Binder variants against the GRK3 PH domain

The target is the PH domain of rat G protein-coupled receptor kinase 3 (GRK3): DCIMHGYMLKLGNPFLTQWQRRYFYLFPNRLEWRGEGESRQNLLTMEQIMSVEETQIKDRKCILLRVKGGKQFVLQCESDPEFAQWLKELTCTFN

The starting minibinder is: NNYMSPEMQVASPIVKALLKLLKEAKKKGDKKAVEIIKKKLVKLFKKFSGDPEDVKKNEKLLDQ

The predicted pose of the binder on its target:
């Protein structure tokens, strides 16, 4: 039941701008991702996501996921069509 | 940065100051100060990071 999947850049440090390319899978109950060559399952449940927002870093549109506990993810898509699709699907799914 | 929460906005200048102090402590060879400052930075990174896997990578960066 994968809703959407693809590459996005994830911000690797909340205070330092270091983008890491990861492959993401969106399911109805969770978002999963992996790094290149990694077999470990990384996930964030929809219950952990408090909001999905559009933001901007150095003039690039990004998706901001606010997570329980004051934590966050920042994602950058490789194209504007992908950004619109990811923002739409994440917003619909986490609600 | 408009992506930072109010708490992150308060923490950001503290992180910047700690990175500067870390660089200075390394130049002096003050191993105790280096460890104290690193622990403070790692705690701040962990507090706000949504990806726990990144904590170890960020700690490794501070060793450089």
């Amino acid at each position: 039941d994968c809703i959407m999947h693809g590459y996005m850049l994830k911000l690797g440090n909340p205070f330092l701008t270091q983008w890491q390319r990861r492959y993401f899978y969106l399911f109805p109950n969770r978002l999963e991702w992996r790094g290149e060559g990694e077999s470990r399952q990384n996930l964030l449940t929809m219950e952990q996501i408090m909001s999905v927002e559009e933001t901007q870093i150095k003039d690039r549109k990004c998706i901001l996921l606010r997570v329980k506990g004051g934590k966050q993810f920042v994602l950058q898509c490789e194209s504007d069509p992908e950004f619109a699709q990811w923002l739409k699907e994440l917003t619909c799914t986490f609600n | 940065n408009n992506y930072m929460s109010p708490e992150m906005q308060v923490a950001s200048p503290i992180v910047k100051a700690l990175l500067k102090l870390l660089k200075e402590a390394k130049k002096k060879g003050d191993k105790k100060a280096v460890e104290i400052i690193k622990k403070k930075l790692v705690k701040l990174f962990k507090k706000f990071s949504g990806d726990p896997e990144d904590v170890k990578k960020n700690e490794k960066l501070l060793d450089q």

All structures and binding outcomes here are computed predictions, and none has been measured.

Does the Y3F+L19K+F48W+G50L variant gain or lose affinity compared with the starting design, our first reference? It is predicted to lose a great deal, and cannot be placed reliably on the target. In the reference, binder F48 rests against target P14 and F15, while the backbones of binder F48 and G50 hydrogen-bond to that of target Q72. Bulkier side chains may disturb this close approach, though no single change can be blamed.

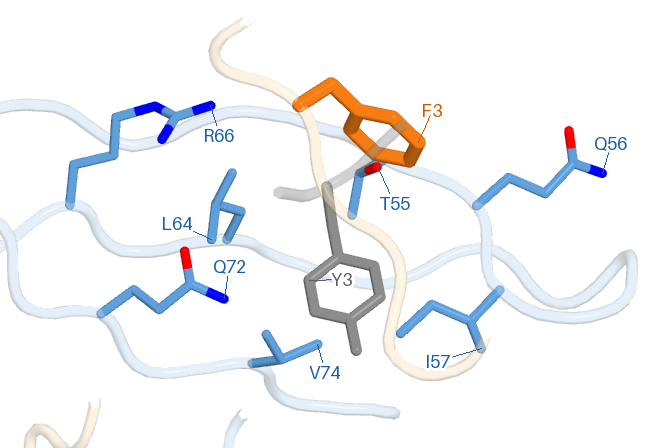
Y3F laid onto the reference pose near target T55, I57 and Q72, with the old side chain gray, the new one orange and target residues blue. Throughout, dashed lines are the polar contacts of just the one model drawn; the text counts only contacts that most of the models share.

If L44E+K46Q went into the binder, would the complex be more or less stable? Less stable, by prediction. Binder position 46 keeps its backbone hydrogen bond to target K71, and position 44 still only grazes target F15. Elsewhere, binder D51 gains a salt bridge to target R22, but binder M8 and F48 lose their packing against target F15 and P14, respectively. Those nonpolar losses may outweigh the gains.

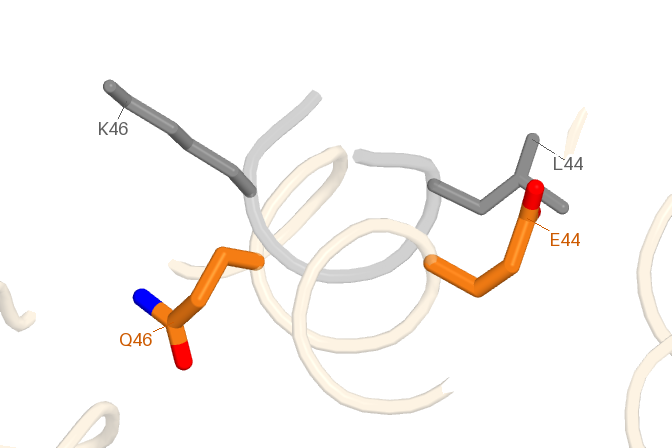
K46Q and L44E, with no target residue close enough to be drawn.

If we introduced Y3F+M4Q, should we expect the binder to improve? No, expect no meaningful difference, so the reference stays. Without its hydroxyl, binder residue 3 loses a hydrogen bond to the target's P14 backbone, but the ring still lies against target T55 and I57 and trades L11 for Q72. Binder Q4 only brushes target F15, where methionine packed. Both the hydroxyl and the methionine appear dispensable.

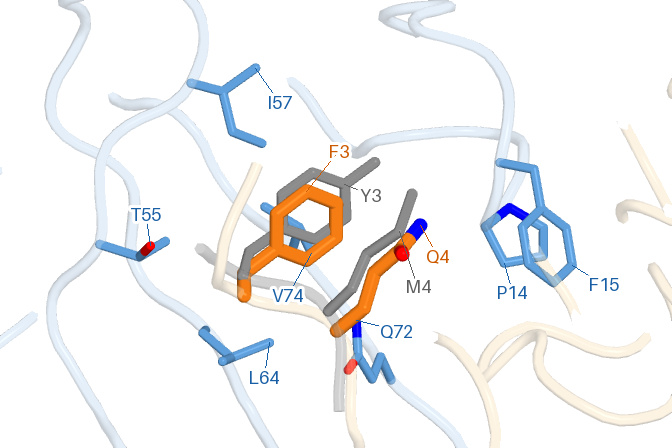
Y3F and M4Q among target P14, F15, T55, I57 and Q72.

Does N2H+Y3L+M8N+D54M hurt or help binding? It hurts badly in the prediction, which yields no dependable complex. Binder M8 normally lies against target P14, F15 and Q72, and binder D54 forms a salt bridge with target K10. Making the first polar and the second nonpolar plausibly mismatches both sites, and the aromatic ring at binder position 3 goes too.

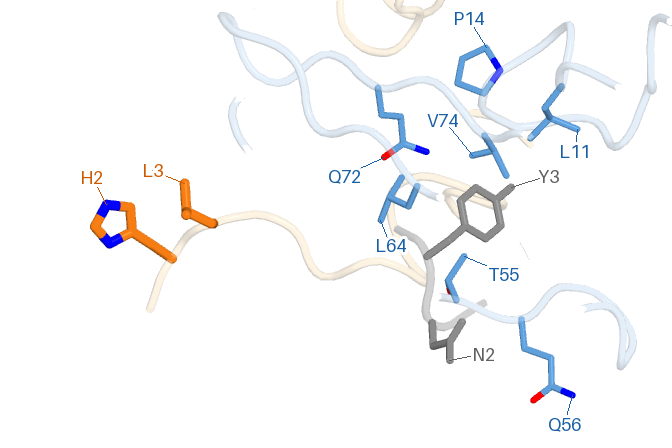
Y3L and N2H laid onto the reference pose near target L11, P14 and T55.

Suppose F45D+F48Y+S49T+D51L were introduced: what would happen to binding? It would probably weaken sharply, and the bound arrangement becomes uncertain. Aspartate puts a charge where binder F45 meets target N13 and F15, while leucine removes the charge that pairs binder D51 with target K10. Either could be costly, but their effects cannot be separated from the other changes.

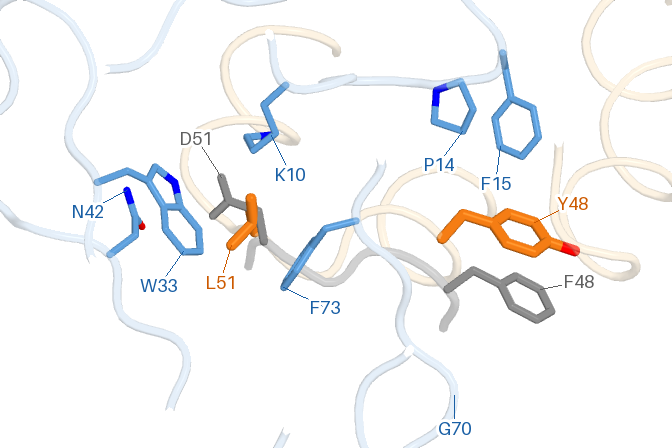
D51L and F48Y with target K10, P14, F15, W33 and F73.

Can you tell me whether L19G+D54S improves affinity? Yes, predicted affinity improves, and this variant becomes the reference. Binder S54 replaces the salt bridge with hydrogen bonds to target K10 and the G12 backbone, while binder G19 gives up a marginal contact with target L16. Nearby, binder E53 gains salt bridges to target K10 and R22, and binder P52 takes over from D51 against target W33. This rearrangement may explain the gain, although some contacts are lost and neither change is tested alone.

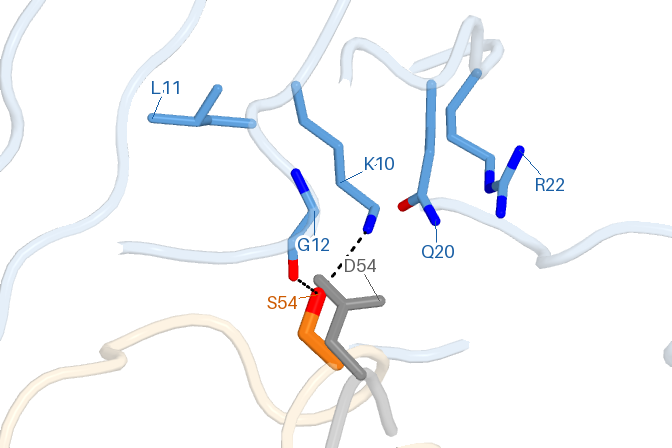
D54S beside target K10, G12 and R22.

Does M8R+S54D gain or lose affinity against this new reference? It loses heavily by computation, with no trustworthy placement on the target. Aspartate at binder position 54 was compatible with the starting complex, so suspicion falls on arginine, which brings a charge to where binder M8 covers target P14 and F15. That remains an inference, since D54 now shares the binder with G19.

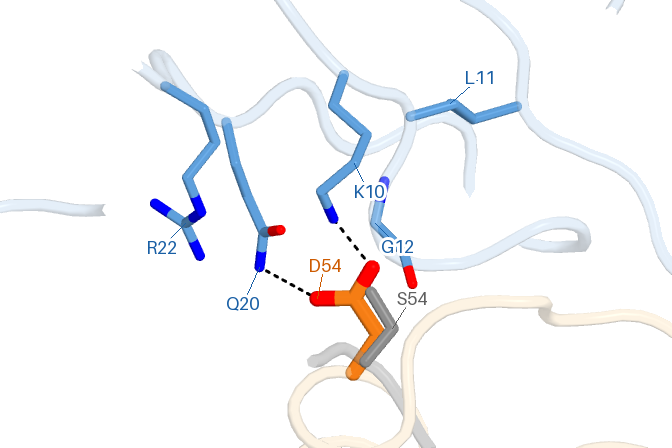
S54D with target K10, L11, G12, Q20 and R22.

With N1H+P52D+E53T+K56R, would the complex be more or less stable? Much less stable, says the prediction, and its geometry is unresolved. Binder P52 and E53 both lean on target W33 in the reference, and E53 pairs with target K10 and R22. Threonine cannot keep those salt bridges, and aspartate is a poor substitute for proline against an aromatic ring. Binder N1 and K56 had little contact to lose.

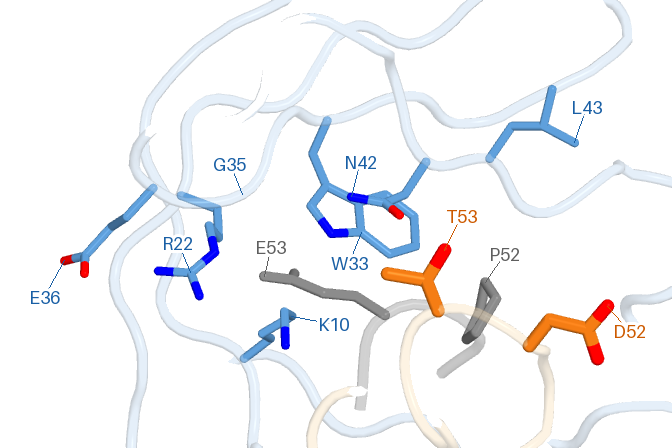
E53T and P52D laid onto the reference pose near target K10, R22, W33 and N42.

Should we expect V10A+V34A+S49N+G50P to improve the binder? No, expect a steep decline, without a credible bound model. Neither binder valine touches the target steadily, though both could support the fold. Binder S49 sits against target P14, and binder G50 bonds backbone to backbone with target Q72. Proline lacks both glycine's amide hydrogen and its flexibility, making it a likely culprit.

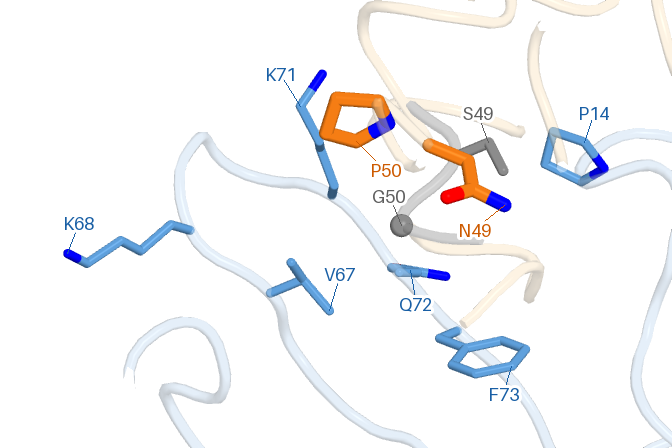
S49N and G50P laid onto the reference pose near target P14, K71, Q72 and F73.

Would M8E+K47E+S54D+E59K help or hurt? It is predicted to hurt greatly, leaving the binder's position in doubt. Glutamate puts a charge at binder position 8, beside the target's nonpolar P14 and F15, as arginine did with the opposite sign. Binder K47 holds target K71 through its backbone and binder E59 has no steady contact, so the contacts say little about those charge reversals.

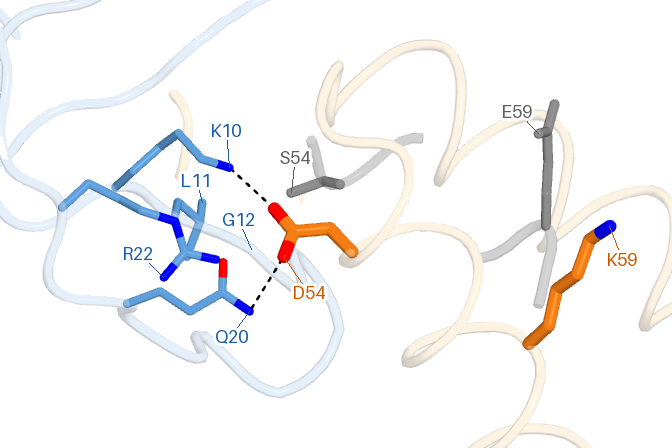
S54D and E59K, shown with target K10, G12 and R22.

What would happen to binding with N1Q+S12K+K47T+D51T? It would probably become far weaker, and no well-defined complex emerges. The binder's small S12 fits against target F15, where a long, charged lysine may find no room. Threonine also removes the salt bridge from binder D51 to target K10, so separate parts of the interface may suffer together.

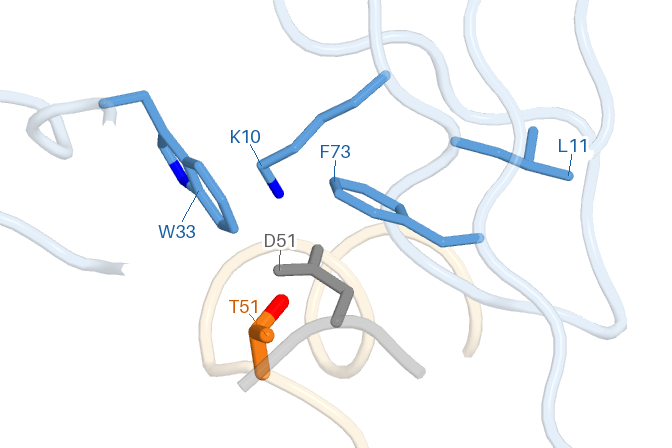
D51T laid onto the reference pose near target K10, W33 and F73.

Could you say whether G19L+K43A+S54D+L61K improves affinity? Yes, modelled affinity improves, and this becomes the reference. Binder L19 returns and settles against target L16, while binder D54 recovers its salt bridge to target K10. Binder K61 hydrogen-bonds to target Q18, which a leucine side chain cannot do, and position 43 has no steady contact either way. Binder F48 also regains target P14. Since G19L and S54D restore starting residues, the advantage over the start lies with K43A+L61K, perhaps through the new hydrogen bond.

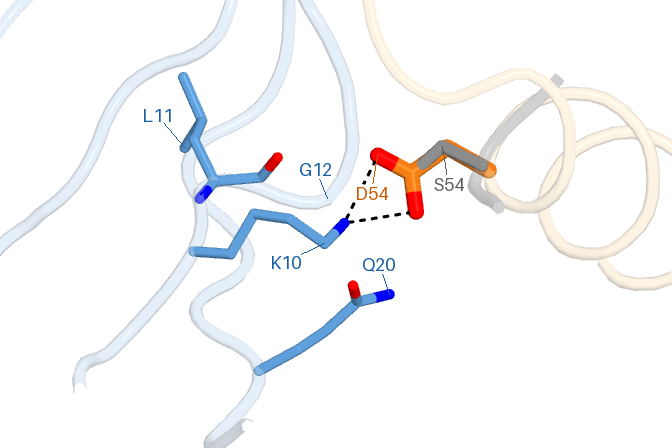
S54D next to target K10, L11, G12 and Q20.

If M8E+K47M went into this reference, would the complex be more or less stable? Far less stable in the model, and the binder shifts. Binder E8 still meets target F15 but loses methionine's contacts with target P14 and Q72. Binder positions 46 and 47 both lose their backbone hydrogen bonds to target K71. A side-chain change can apparently undo backbone bonds by altering how the binder sits.

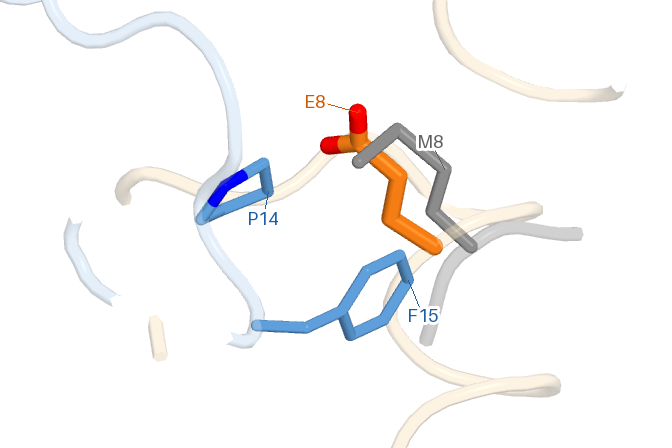
M8E by target P14 and F15, with the old binder laid onto the new pose.

Does L44Q+G50P hurt or help binding? It hurts severely, by prediction. Binder P50 nestles against target K71, Q72 and F73, but glycine's backbone hydrogen bond to Q72 is gone. Binder position 44 loses its faint contact with target F15, and binder M8 and F48 slip off target F15 and P14, respectively. The proline's packing seems a poor exchange for the backbone pairing.

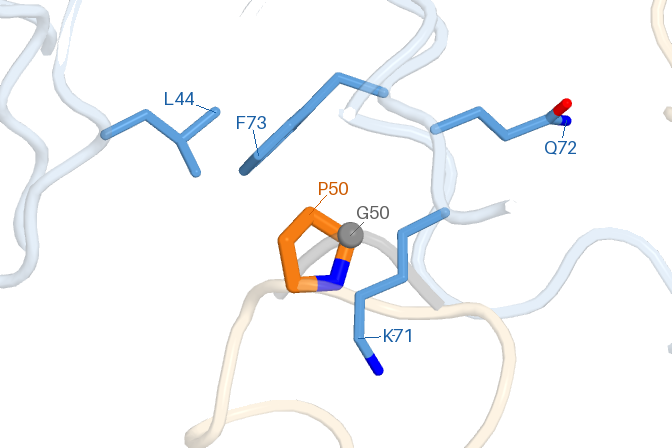
G50P with target L44, K71, Q72 and F73.

If we made A11I+F45N, should we expect improvement? No, expect a large decline, with no convincing fit to the target. Binder A11 and F45 both touch target F15, from different helices. Isoleucine may crowd that ring from one side, while the smaller, polar asparagine may leave it poorly covered on the other.

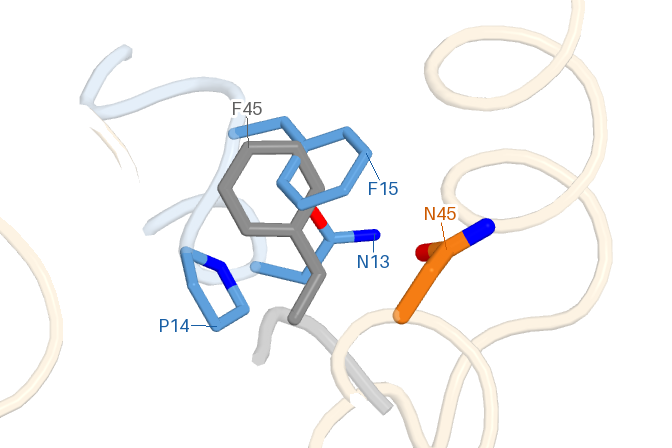
F45N beside target N13, P14 and F15.

Suppose the binder carried A11S+L44H+S49D+D51S: how would its binding fare? It would probably weaken greatly, and the new contacts cannot be read with confidence. Binder positions 11, 44 and 49 all become more polar near target P14 or F15. Serine also cannot reproduce the salt bridge from binder D51 to target K10, and may lose its packing against target W33 and F73.

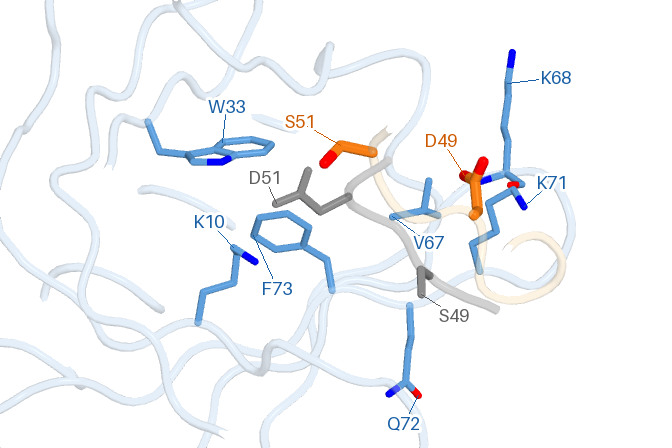
D51S and S49D laid onto the reference pose near target K10, W33, K71, Q72 and F73.

Would you say N2I+K57E improves affinity? No, computed affinity drops steeply. Locally the changes look attractive: binder I2 reaches target I57, and binder E57 turns a like-charge encounter with target R22 into a salt bridge, adding hydrogen bonds to target Q18 and Q20. Yet binder Y3 comes away from target L11 and I57, and binder K61 loses its bond to target Q18. These losses may contribute, but the contacts do not fully explain so large a drop.

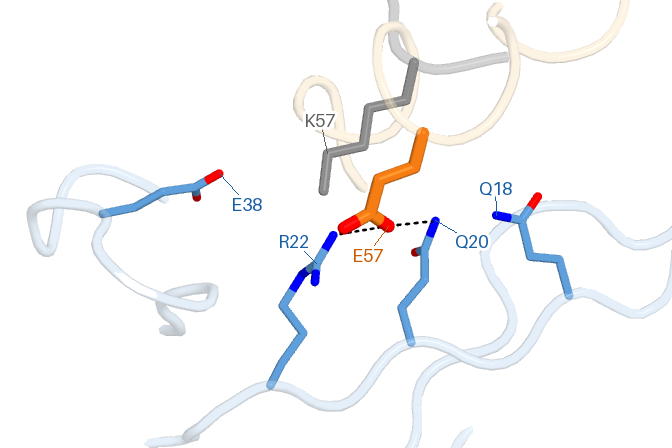
K57E among target Q18, Q20, R22 and E38.

Does the F48Q+K57Q variant gain or lose affinity? A large loss is predicted, with no reliable bound structure. Glutamine at binder position 57 should ease repulsion from target R22, but at position 48 it removes the ring lying against target P14 and F15. The lost ring is a plausible cause, though the previous variant also replaced binder K57 and fared poorly.

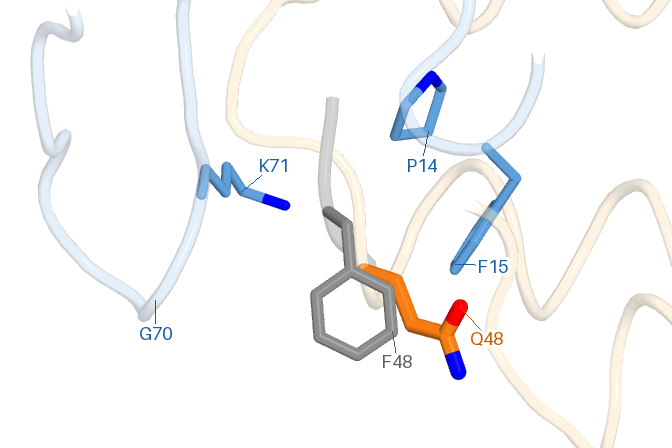
F48Q laid onto the reference pose near target P14, F15, G70 and K71.

The best design overall is the starting binder with K43A+L61K, predicted to bind far better than the start: NNYMSPEMQVASPIVKALLKLLKEAKKKGDKKAVEIIKKKLVALFKKFSGDPEDVKKNEKKLDQ

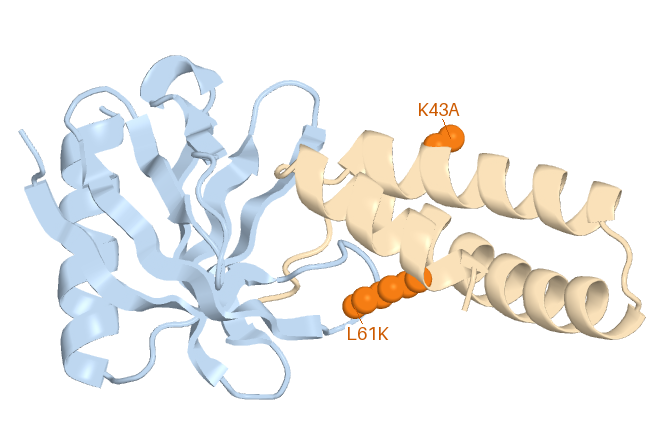
The whole final complex, target pale blue and binder pale orange, with the side chains changed by K43A and L61K as orange spheres.

What, then, does this target want from a binder? The predictions favor a snug, largely nonpolar pocket around target P14 and F15, with methionine at binder position 8, phenylalanines at 45 and 48, valine at 15 and small residues at 11 and 12. They also favor backbone hydrogen bonds from binder K46, K47, F48 and G50 to the target strand at K71 and Q72. An aromatic ring at binder position 3 suits the surface around target I57, apparently with or without a hydroxyl.

On the polar side, the predictions favor binder D51 and a second acidic residue near target K10, either D54 or, when position 54 is serine, E53. A hydrogen-bonding lysine at binder position 61 may help at target Q18, though its effect is not separated from K43A.

The predictions argue against charge or extra bulk in the pocket for target F15, proline at binder position 50, and removing the acid at binder position 51, with the caution that each was tried alongside other changes. They also warn against accepting a new salt bridge without checking what the rest of the interface gives up.